Designing a minibinder against NusB

A tyrosine on a target helix, with a glutamine one turn before it and a phenylalanine one turn after, lay against two helices of the starting binder at once. It belonged to the transcription antitermination factor NusB from Candidatus Roizmanbacteria. Nothing here was measured: the structures were predicted, and every binding outcome was inferred from them.

Target sequence: MISMDIRHDQRIKIIQELYRNTFFAKDSPPSLAVAKTRDIIENATQINDYIKKYAQKFPIEKIAKVDLAILQLAVYELVFEKKEPPKVIINEAIELAKEMGSGRSFAFINAVLGKIYQQHYAGQPKKT

Starting binder, 63 residues: SILDEIINLKKKFDEGKVKDPFEFLKKMIQLITQLEESGNEELAEKYKKIFKEYYKKIEKKEQ

Co-folded model of the target and the binder:
């Protein structure tokens, strides 16, 4: 039986790889078990620009490293890969934040991803 | 305390009592993040270096 848990476990592995990657010099990158992690790292400049734009309260350097890794994966899936429904991607990011982050991680991640979702997937502007 | 939890987790790994290295790394990240959030940056930086060492050790076993 191919389990939906395999996709969740792959996301955890990607986040662990992204998390530890912050501790390596760029000229000596760690080996990567998941190909998607390489794609995220190769697009890190554009991905981080999205995070900077929508995480306005916190410079990217002050975002907790696990929160940054979760956001990098979610932004990649939402904006670059576009293979899964956006609400699935966001719900997974929130669950990963609960599992790997602090008590404040999921609210922060939800706020950032909600803004990105509005920009890229909301079909209609919300009335004020 | 967060510090007590991470010391105990490290001790359990060092004693060979961790059965799932994947869950060990996941829990360690969570505790380090709690240190960051609480303003314990020096402790958080210490345990990030320790995390890197454990990740490397686990990675070698999987290869």
């Amino acid at each position: 039986m191919i389990s939906m848990d395999i996709r969740h476990d792959q996301r955890i592995k990607i986040i662990q790889e992204l998390y530890r990657n912050t501790f390596f010099a760029k000229d000596s990158p760690p080996s990567l078990a998941v190909a998607k992690t390489r794609d995220i790292i190769e697009n890190a400049t554009q991905i981080n620009d999205y995070i900077k734009k929508y995480a306005q309260k916190f410079p990217i350097e002050k975002i907790a490293k696990v929160d940054l890794a979760i956001l990098q994966l979610a932004v990649y899936e939402l904006v670059f890969e576009k293979k899964e429904p956006p609400k699935v991607i966001i719900n997974e990011a929130i669950e990963l934040a609960k599992e790997m982050g602090s008590g404040r991680s999921f609210a922060f991640i939800n706020a950032v991803l909600g803004k990105i979702y509005q920009q890229h997937y909301a079909g209609q502007p919300k009335k004020t | 305390s967060i510090l007590d939890e991470i010391i105990n987790l490290k001790k359990k790994f060092d004693e060979g009592k961790v059965k799932d290295p994947f869950e060990f790394l996941k829990k360690m990240i969570q505790l380090i993040t709690q240190l960051e959030e609480s303003g314990n940056e020096e402790l958080a930086e210490k345990y990030k270096k320790i995390f890197k060492e454990y990740y490397k050790k686990i990675e070698k076993k999987e290869q």

The binder's second helix set Ile29 against that tyrosine, target Tyr19, and against target Gln16, Val66 and Met100. Its third helix brought Phe51 to the same tyrosine and also covered target Arg20, Phe23 and Phe24. A script chose the substitutions, and each trial was built on and compared with the running best, initially the starting design. Substituted positions always belong to the binder.

Trial 1. Ile29→Ala/Tyr55→Phe/Glu59→Met shortened the central isoleucine, took the hydroxyl from a ring lying on target Gln16 and Arg20, and removed a salt bridge to Arg20 and a hydrogen bond to target Ser31. The variant was expected to be a far weaker binder and was discarded. It could not be placed reliably on the target. Lost nonpolar packing at position 29 was a plausible cause, but the three effects could not be separated.

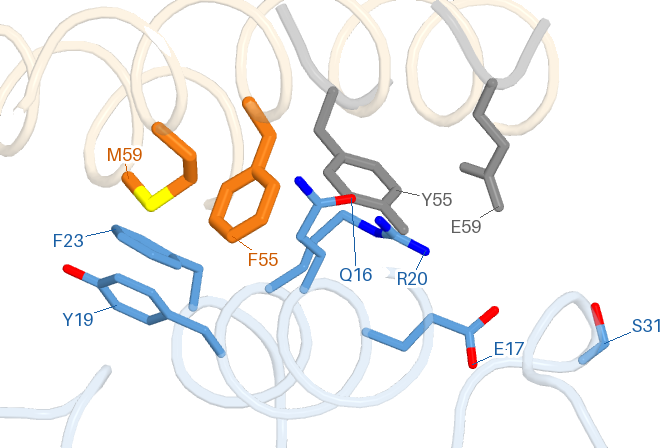
Tyr55→Phe and Glu59→Met near target Gln16, Arg20 and Ser31, with old side chains gray, new ones orange and target residues blue. Only one of the repeated predictions is pictured each time, with dashes for its possible hydrogen bonds; the text follows the consensus of the predictions, so the two can differ.

Trial 2. In Lys26→Arg/Ile32→Thr/Glu37→Arg, the lysine had formed a salt bridge with target Glu99, the isoleucine had grazed target Tyr19, and the glutamate had engaged target Ser102 and Arg104. A weaker binder was predicted, so the starting design stayed. Arg26 kept the lysine's packing on target Ile12 and Met100, but both salt bridges disappeared, and Arg37 stood close to target Arg104. Exchanging attraction for repulsion probably contributed.

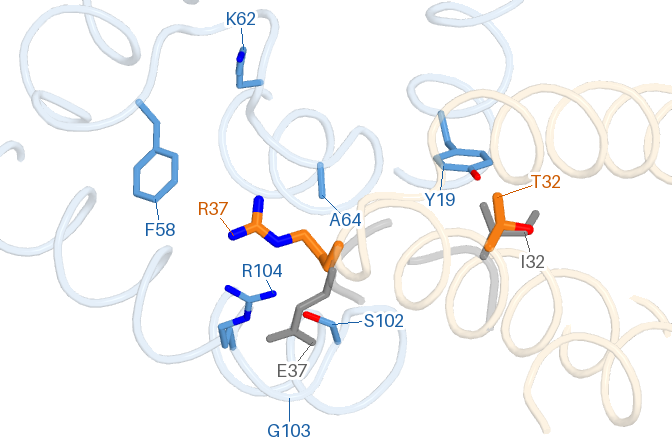
Glu37→Arg and Ile32→Thr with target Tyr19, Ser102 and Arg104.

Trial 3. Lys48→Gly removed a third-helix side chain that had rested on target Phe23. This design was expected to be a far stronger binder and became the running best. Glycine hardly reached the ring, but binder Glu45 now packed there and binder Glu36 bonded to the backbone of target Lys65, while binder Phe22 and Gln30 lost hydrogen bonds. The long lysine may have crowded Phe23, and its removal may have let the helices settle differently.

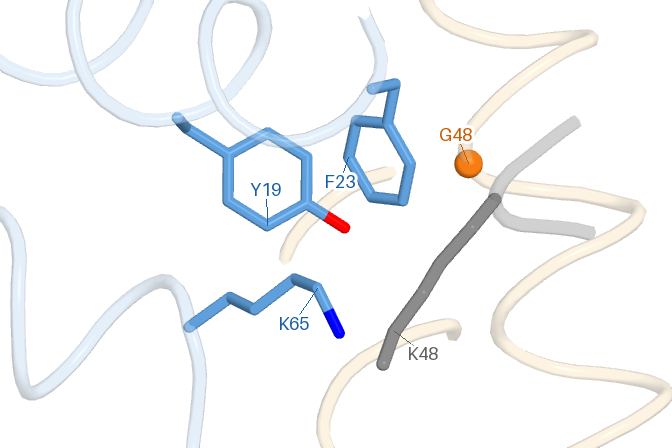
Lys48→Gly with target Tyr19, Phe23 and Lys65.

Trial 4. Phe22→Met/Lys52→Ala/Glu59→Gln replaced a ring then lying on target Asp9 and Ile12, a lysine contacting target Phe23 and Phe24, and a glutamate by now only brushing target Arg20. The prediction was for a stronger binder, and all three were carried forward. Met22 retained the Ile12 contact, Ala52 fitted against target Arg20 and Phe24, and Gln59 made only glancing contacts. Binder Phe51 also reached target Gln16. Removing a positive charge near Arg20 may have helped, although no substitution was tested alone.

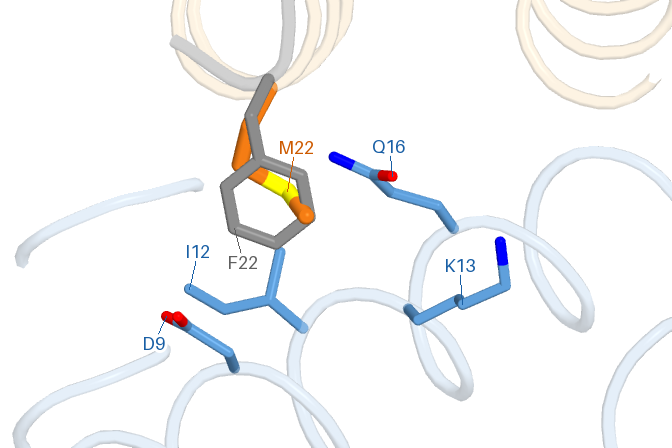
Phe22→Met with target Asp9, Ile12, Lys13 and Gln16.

Trial 5. Leu25→Phe/Glu36→Tyr/Phe51→Leu altered a leucine on target Gln16, a glutamate on target Ala64 and Lys65, and a ring spanning target Gln16, Tyr19 and Arg20. Expected to be a weaker binder, the variant was dropped. Phe25 still met Gln16 and Tyr36 bonded to the backbone of target Lys62, but Leu51 merely skimmed Tyr19. Loss of the broad aromatic contact at position 51 seemed the likeliest explanation.

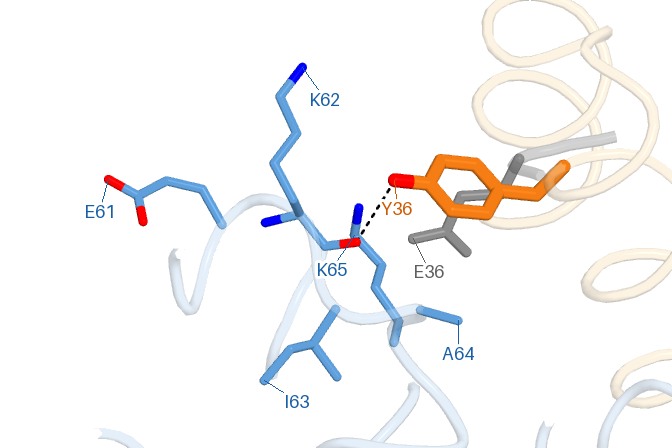
Glu36→Tyr with target Lys62, Ala64 and Lys65.

Trial 6. Ile29→Trp/Gly48→Ile/Ala52→Asp enlarged three residues: the first had packed on target Gln16, Tyr19 and Val66, the second had bordered target Phe23, and the third had touched target Arg20 and Phe24. A much weaker binder was expected, and none was kept. No dependable model of the complex emerged, so crowding at position 29 or 48 remained a conjecture from side-chain size.

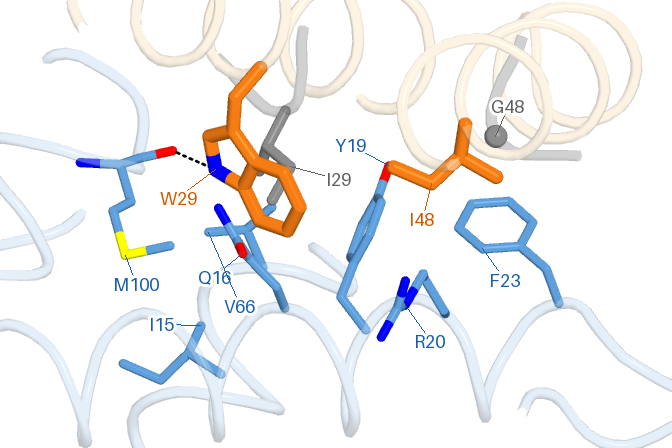
Ile29→Trp and Gly48→Ile with target Gln16, Tyr19, Phe23 and Val66.

Trial 7. Before Thr33→Ala/Glu36→Asp/Ala52→Tyr, the threonine had touched target Val66, the glutamate target Ala64 and Lys65, and the alanine target Arg20 and Phe24. Predicted binding was about the same, and the running best stood. Ala33 lay against target Gly101 and Ser102, the shorter Asp36 lost the backbone hydrogen bond, and Tyr52 kept the alanine's partners. Position 52 apparently had room for a large neutral group.

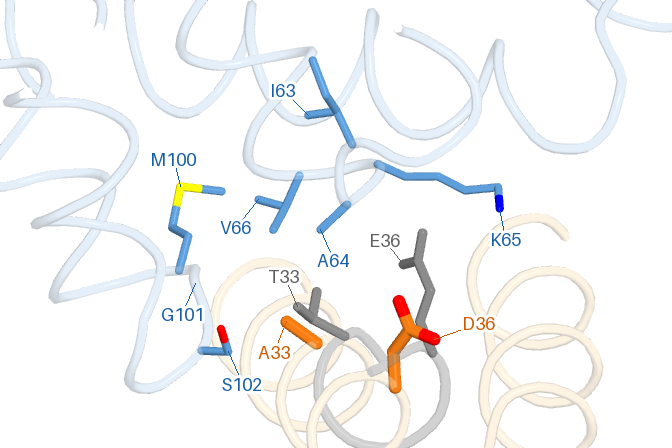
Thr33→Ala and Glu36→Asp with target Ala64, Val66, Gly101 and Ser102.

Trial 8. Tyr55→Phe, now alone, deleted a hydroxyl that had hydrogen-bonded to target Glu17. The variant was expected to be neither a stronger nor a weaker binder, and tyrosine was retained. Phenylalanine preserved the packing on target Gln16, Glu17 and Arg20, suggesting that the ring mattered more than the hydroxyl. A hydrogen bond often adds little when water can satisfy the same groups.

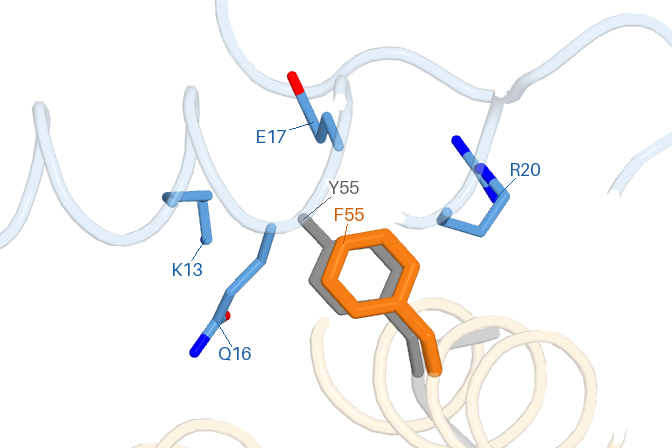
Tyr55→Phe with target Gln16, Glu17 and Arg20.

Trial 9. Glu37→Ala removed a carboxylate that had bonded to target Ser102 and paired with target Arg104, but had also sat near target Asp67. Expected binding hardly moved, and the substitution was not adopted. Alanine only grazed Ser102, while binder Thr33 gained packing there. The lost attractions may have been balanced by relief from the neighboring negative charge.

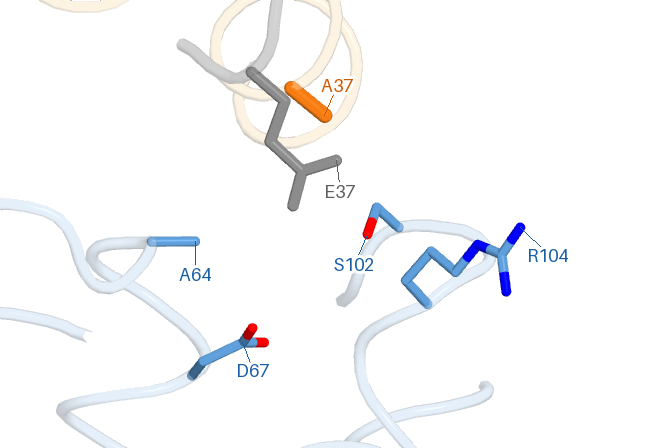
Glu37→Ala with target Asp67, Ser102 and Arg104.

Trial 10. Leu25→Met/Ala52→Ile/Tyr55→Lys changed the leucine on target Gln16, the alanine on target Arg20 and Phe24, and the ring across target Gln16, Glu17 and Arg20. The result was expected to be a far weaker binder and was set aside. Ile52 added a contact with target Phe23, but Met25 scarcely met Gln16, and Lys55 offered only a hydrogen bond to it. Replacing the ring with a cation beside Arg20 was probably costly, though this was not isolated.

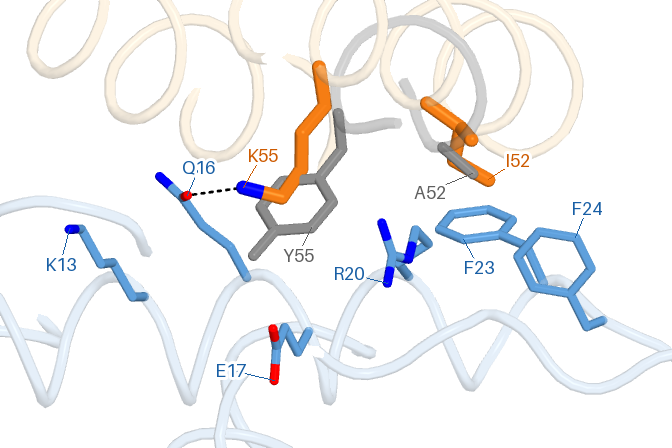
Tyr55→Lys and Ala52→Ile with target Gln16, Arg20, Phe23 and Phe24.

Trial 11. Met22→Leu/Leu25→Ala/Lys26→Phe reworked the start of the second helix, where the methionine had touched target Ile12, the leucine target Gln16, and the lysine target Ile12, Glu99 and Met100. The models pointed to a far weaker binder, leaving the running best in place. Phe26 packed on the lysine's partners without its salt bridge to Glu99. Leu22 and Ala25 made only faint contact with Gln16, and binder Phe51 lost its packing on target Gln16 and Arg20, suggesting that both helices had loosened.

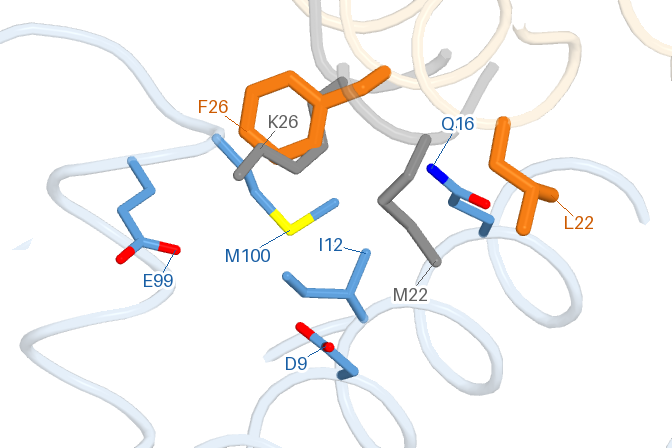
Lys26→Phe and Met22→Leu with target Ile12, Gln16, Glu99 and Met100.

Trial 12. Glu36→Trp put an indole where the glutamate had rested on target Ala64 and bonded to the backbone of target Lys65. A comparable binder was predicted, so glutamate stayed. Tryptophan spread over target Lys62, Ile63 and Ala64. This position seemed open enough to accept bulk, with new packing perhaps compensating for the hydrogen bond.

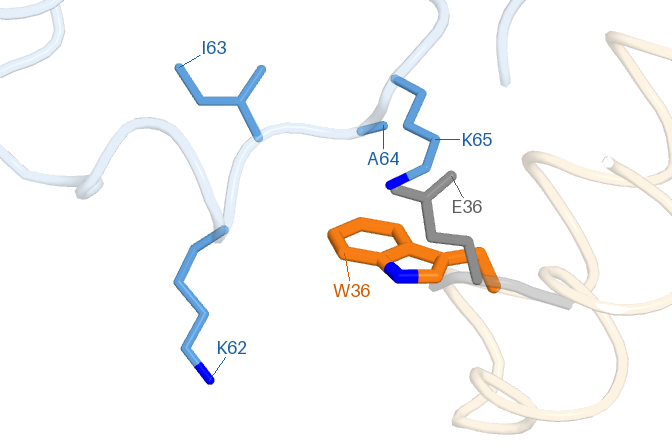
Glu36→Trp with target Lys62, Ile63, Ala64 and Lys65.

Trial 13. Ile7→Leu/Tyr54→His/Lys56→Asp involved two residues without persistent target contacts and a lysine at the fringe of target Arg20. This design was expected to be a stronger binder, and it became the running best with all three substitutions. Leu7 and His54 remained off the interface, whereas Asp56 formed a salt bridge with Arg20. Replacing a like charge with a compatible partner was the most direct explanation, although effects within the binder could not be excluded.

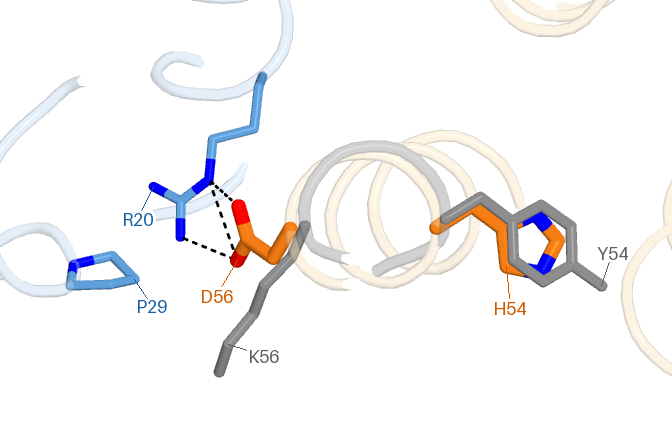
Lys56→Asp and Tyr54→His with target Arg20 and Pro29.

Trial 14. Ile50→Val trimmed one carbon from a third-helix residue that had no lasting contact with NusB. Predicted binding was essentially unchanged, and isoleucine was kept. Valine likewise stayed clear of the target, which probably explained the indifference.

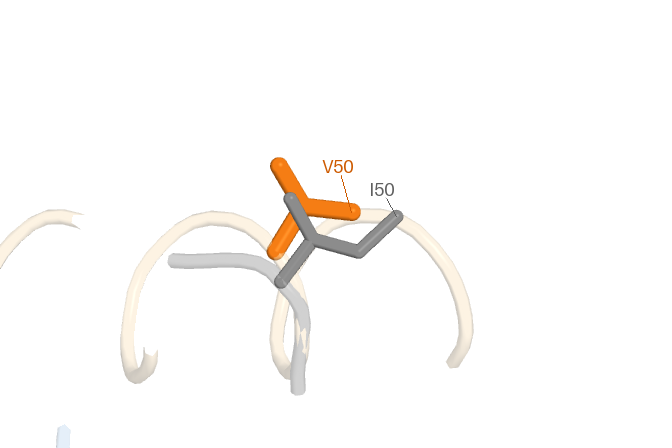
Ile50→Val, with no target residue near enough to be drawn.

Trial 15. Met22→Ile/Ile29→Trp/Glu37→Leu replaced the methionine on target Asp9, Ile12 and Gln16, the isoleucine on target Gln16, Tyr19 and Val66, and the glutamate bonded to target Ser102. The variant was rejected, being expected to be a far weaker binder. Trp29 reached additional target residues, Ile15 and Met100, and Leu37 lay on target Gly101 and Ser102. However, Ile22 left the interface and binder Leu25 lost its packing on Gln16. The indole may have wedged that end of the helix away despite gaining contacts itself.

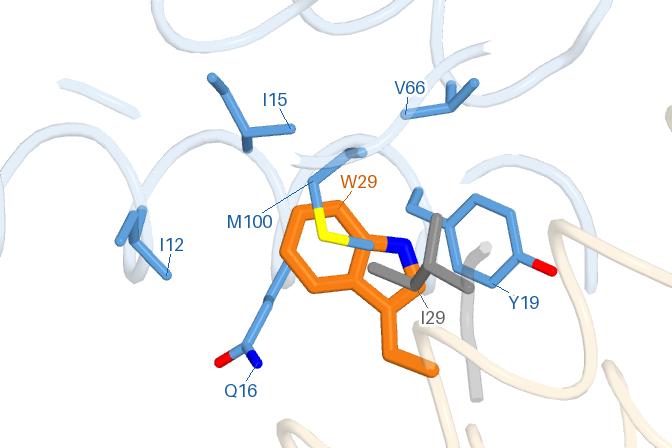
Ile29→Trp with target Ile15, Gln16, Tyr19, Val66 and Met100.

Trial 16. Leu25→Met/Glu36→Arg/Asp56→Asn exchanged the leucine on target Gln16, the glutamate at target Ala64 and Lys65, and the aspartate paired with target Arg20. It was expected to yield a binder of similar strength and was not carried forward. Met25 maintained the packing, Arg36 only brushed Lys65, and Asn56 hydrogen-bonded to Arg20. A neutral polar partner thus appeared adequate for that arginine, though new hydrogen bonds from binder Gln30 may have offset a loss.

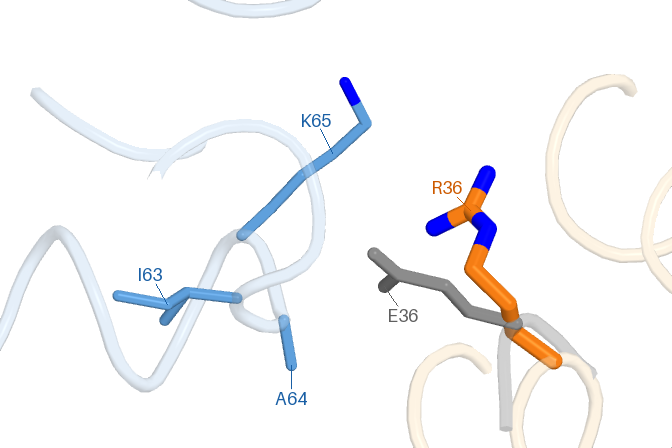
Glu36→Arg with target Ile63, Ala64 and Lys65.

Trial 17. Glu37→Asp/Tyr55→Phe/Asp56→Ser altered the polar links to target Ser102, Glu17 and Arg20, respectively. The expected strength stayed about level, and the running best was retained. Asp37 bonded to Ser102 and paired with target Arg104, Phe55 kept the ring contacts, and Ser56 hydrogen-bonded to Arg20. Each replacement seemed to preserve enough of its predecessor's role.

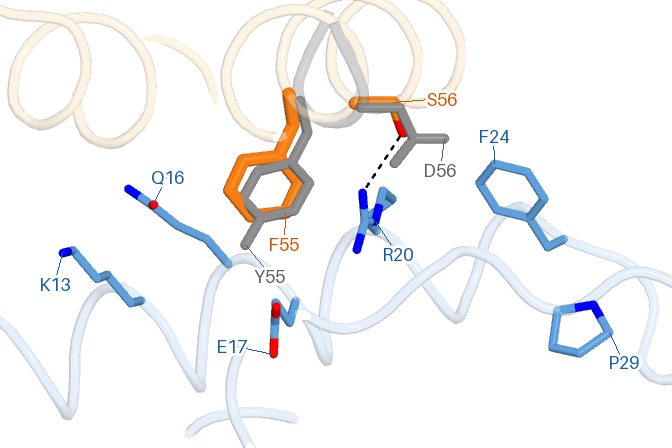
Tyr55→Phe and Asp56→Ser with target Gln16, Glu17 and Arg20.

Trial 18. Met22→Pro/Leu25→Tyr/Ile29→Leu changed three residues that had all contacted target Gln16, the methionine through a backbone hydrogen bond. A far weaker binder was predicted, and the set was abandoned. Leu29 kept the isoleucine's partners, but Pro22 and Tyr25 scarcely reached Gln16, and binder Phe51 lost its packing on target Arg20. Proline's constrained backbone or tyrosine's bulk may have disturbed the seating of the second helix.

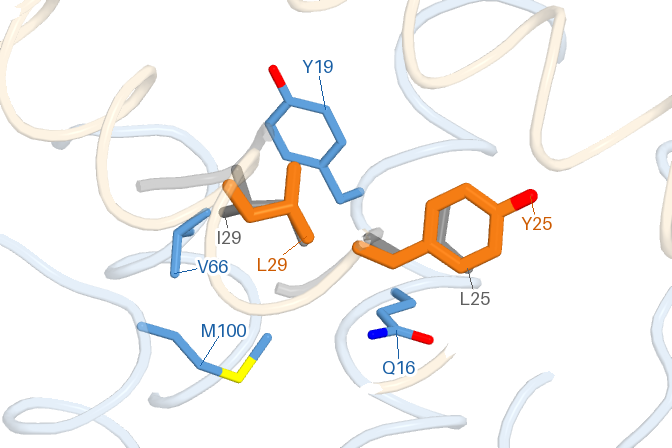
Ile29→Leu and Leu25→Tyr with target Gln16, Tyr19, Val66 and Met100.

Trial 19. Lys12→Ala removed a charge from the binder's first helix, at a position with no regular target partner. No appreciable change in binding was expected, and lysine remained. Alanine made no steady contact either, so the position probably lay too far away to matter.

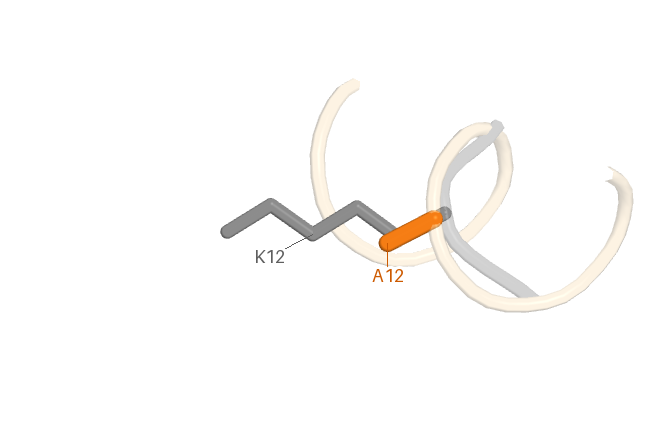
Lys12→Ala, with no target residue close enough to appear.

The overall best was the design from trial 13, which was expected to be a far stronger binder than the start. It carried Ile7→Leu/Phe22→Met/Lys48→Gly/Lys52→Ala/Tyr54→His/Lys56→Asp/Glu59→Gln, and its interface was modelled with confidence.

Final binder: SILDEILNLKKKFDEGKVKDPMEFLKKMIQLITQLEESGNEELAEKYGKIFAEHYDKIQKKEQ

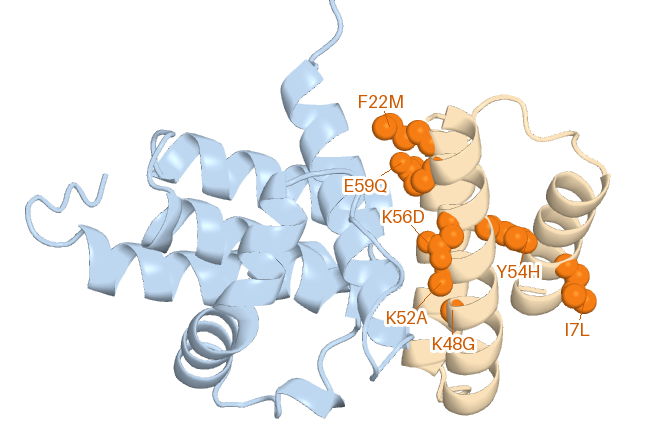
The final complex, with the target pale blue, the binder pale orange and side chains that differ from the start as orange spheres.

On the binder's second helix, the predictions favored medium-sized nonpolar side chains: Met22 on target Ile12, leucine or methionine at 25 on target Gln16, and Ile29 against target Tyr19 and Val66. Beside them, binder Lys26 combined packing with a salt bridge to target Glu99. Every variant that changed position 29 was expected to be a far weaker binder, although each carried other substitutions too.

On the third helix, the predictions favored aromatic rings at 51 and 55, over target Gln16, Tyr19 and Arg20, with the hydroxyl at 55 optional. Glycine at 48, beside target Phe23, gave the only predicted gain traceable to a single substitution. Binder position 52 accepted alanine or tyrosine, and position 56 suited an acidic or small polar partner for target Arg20.

Binder positions 36 and 37 were more permissive, tolerating tryptophan and alanine, respectively. Judged mostly from combined substitutions, the predictions favored avoiding positive charge next to target Arg20 or Arg104, bulk at binder position 48, a much larger or smaller residue at 29, and the loss of either ring at 51 or 55.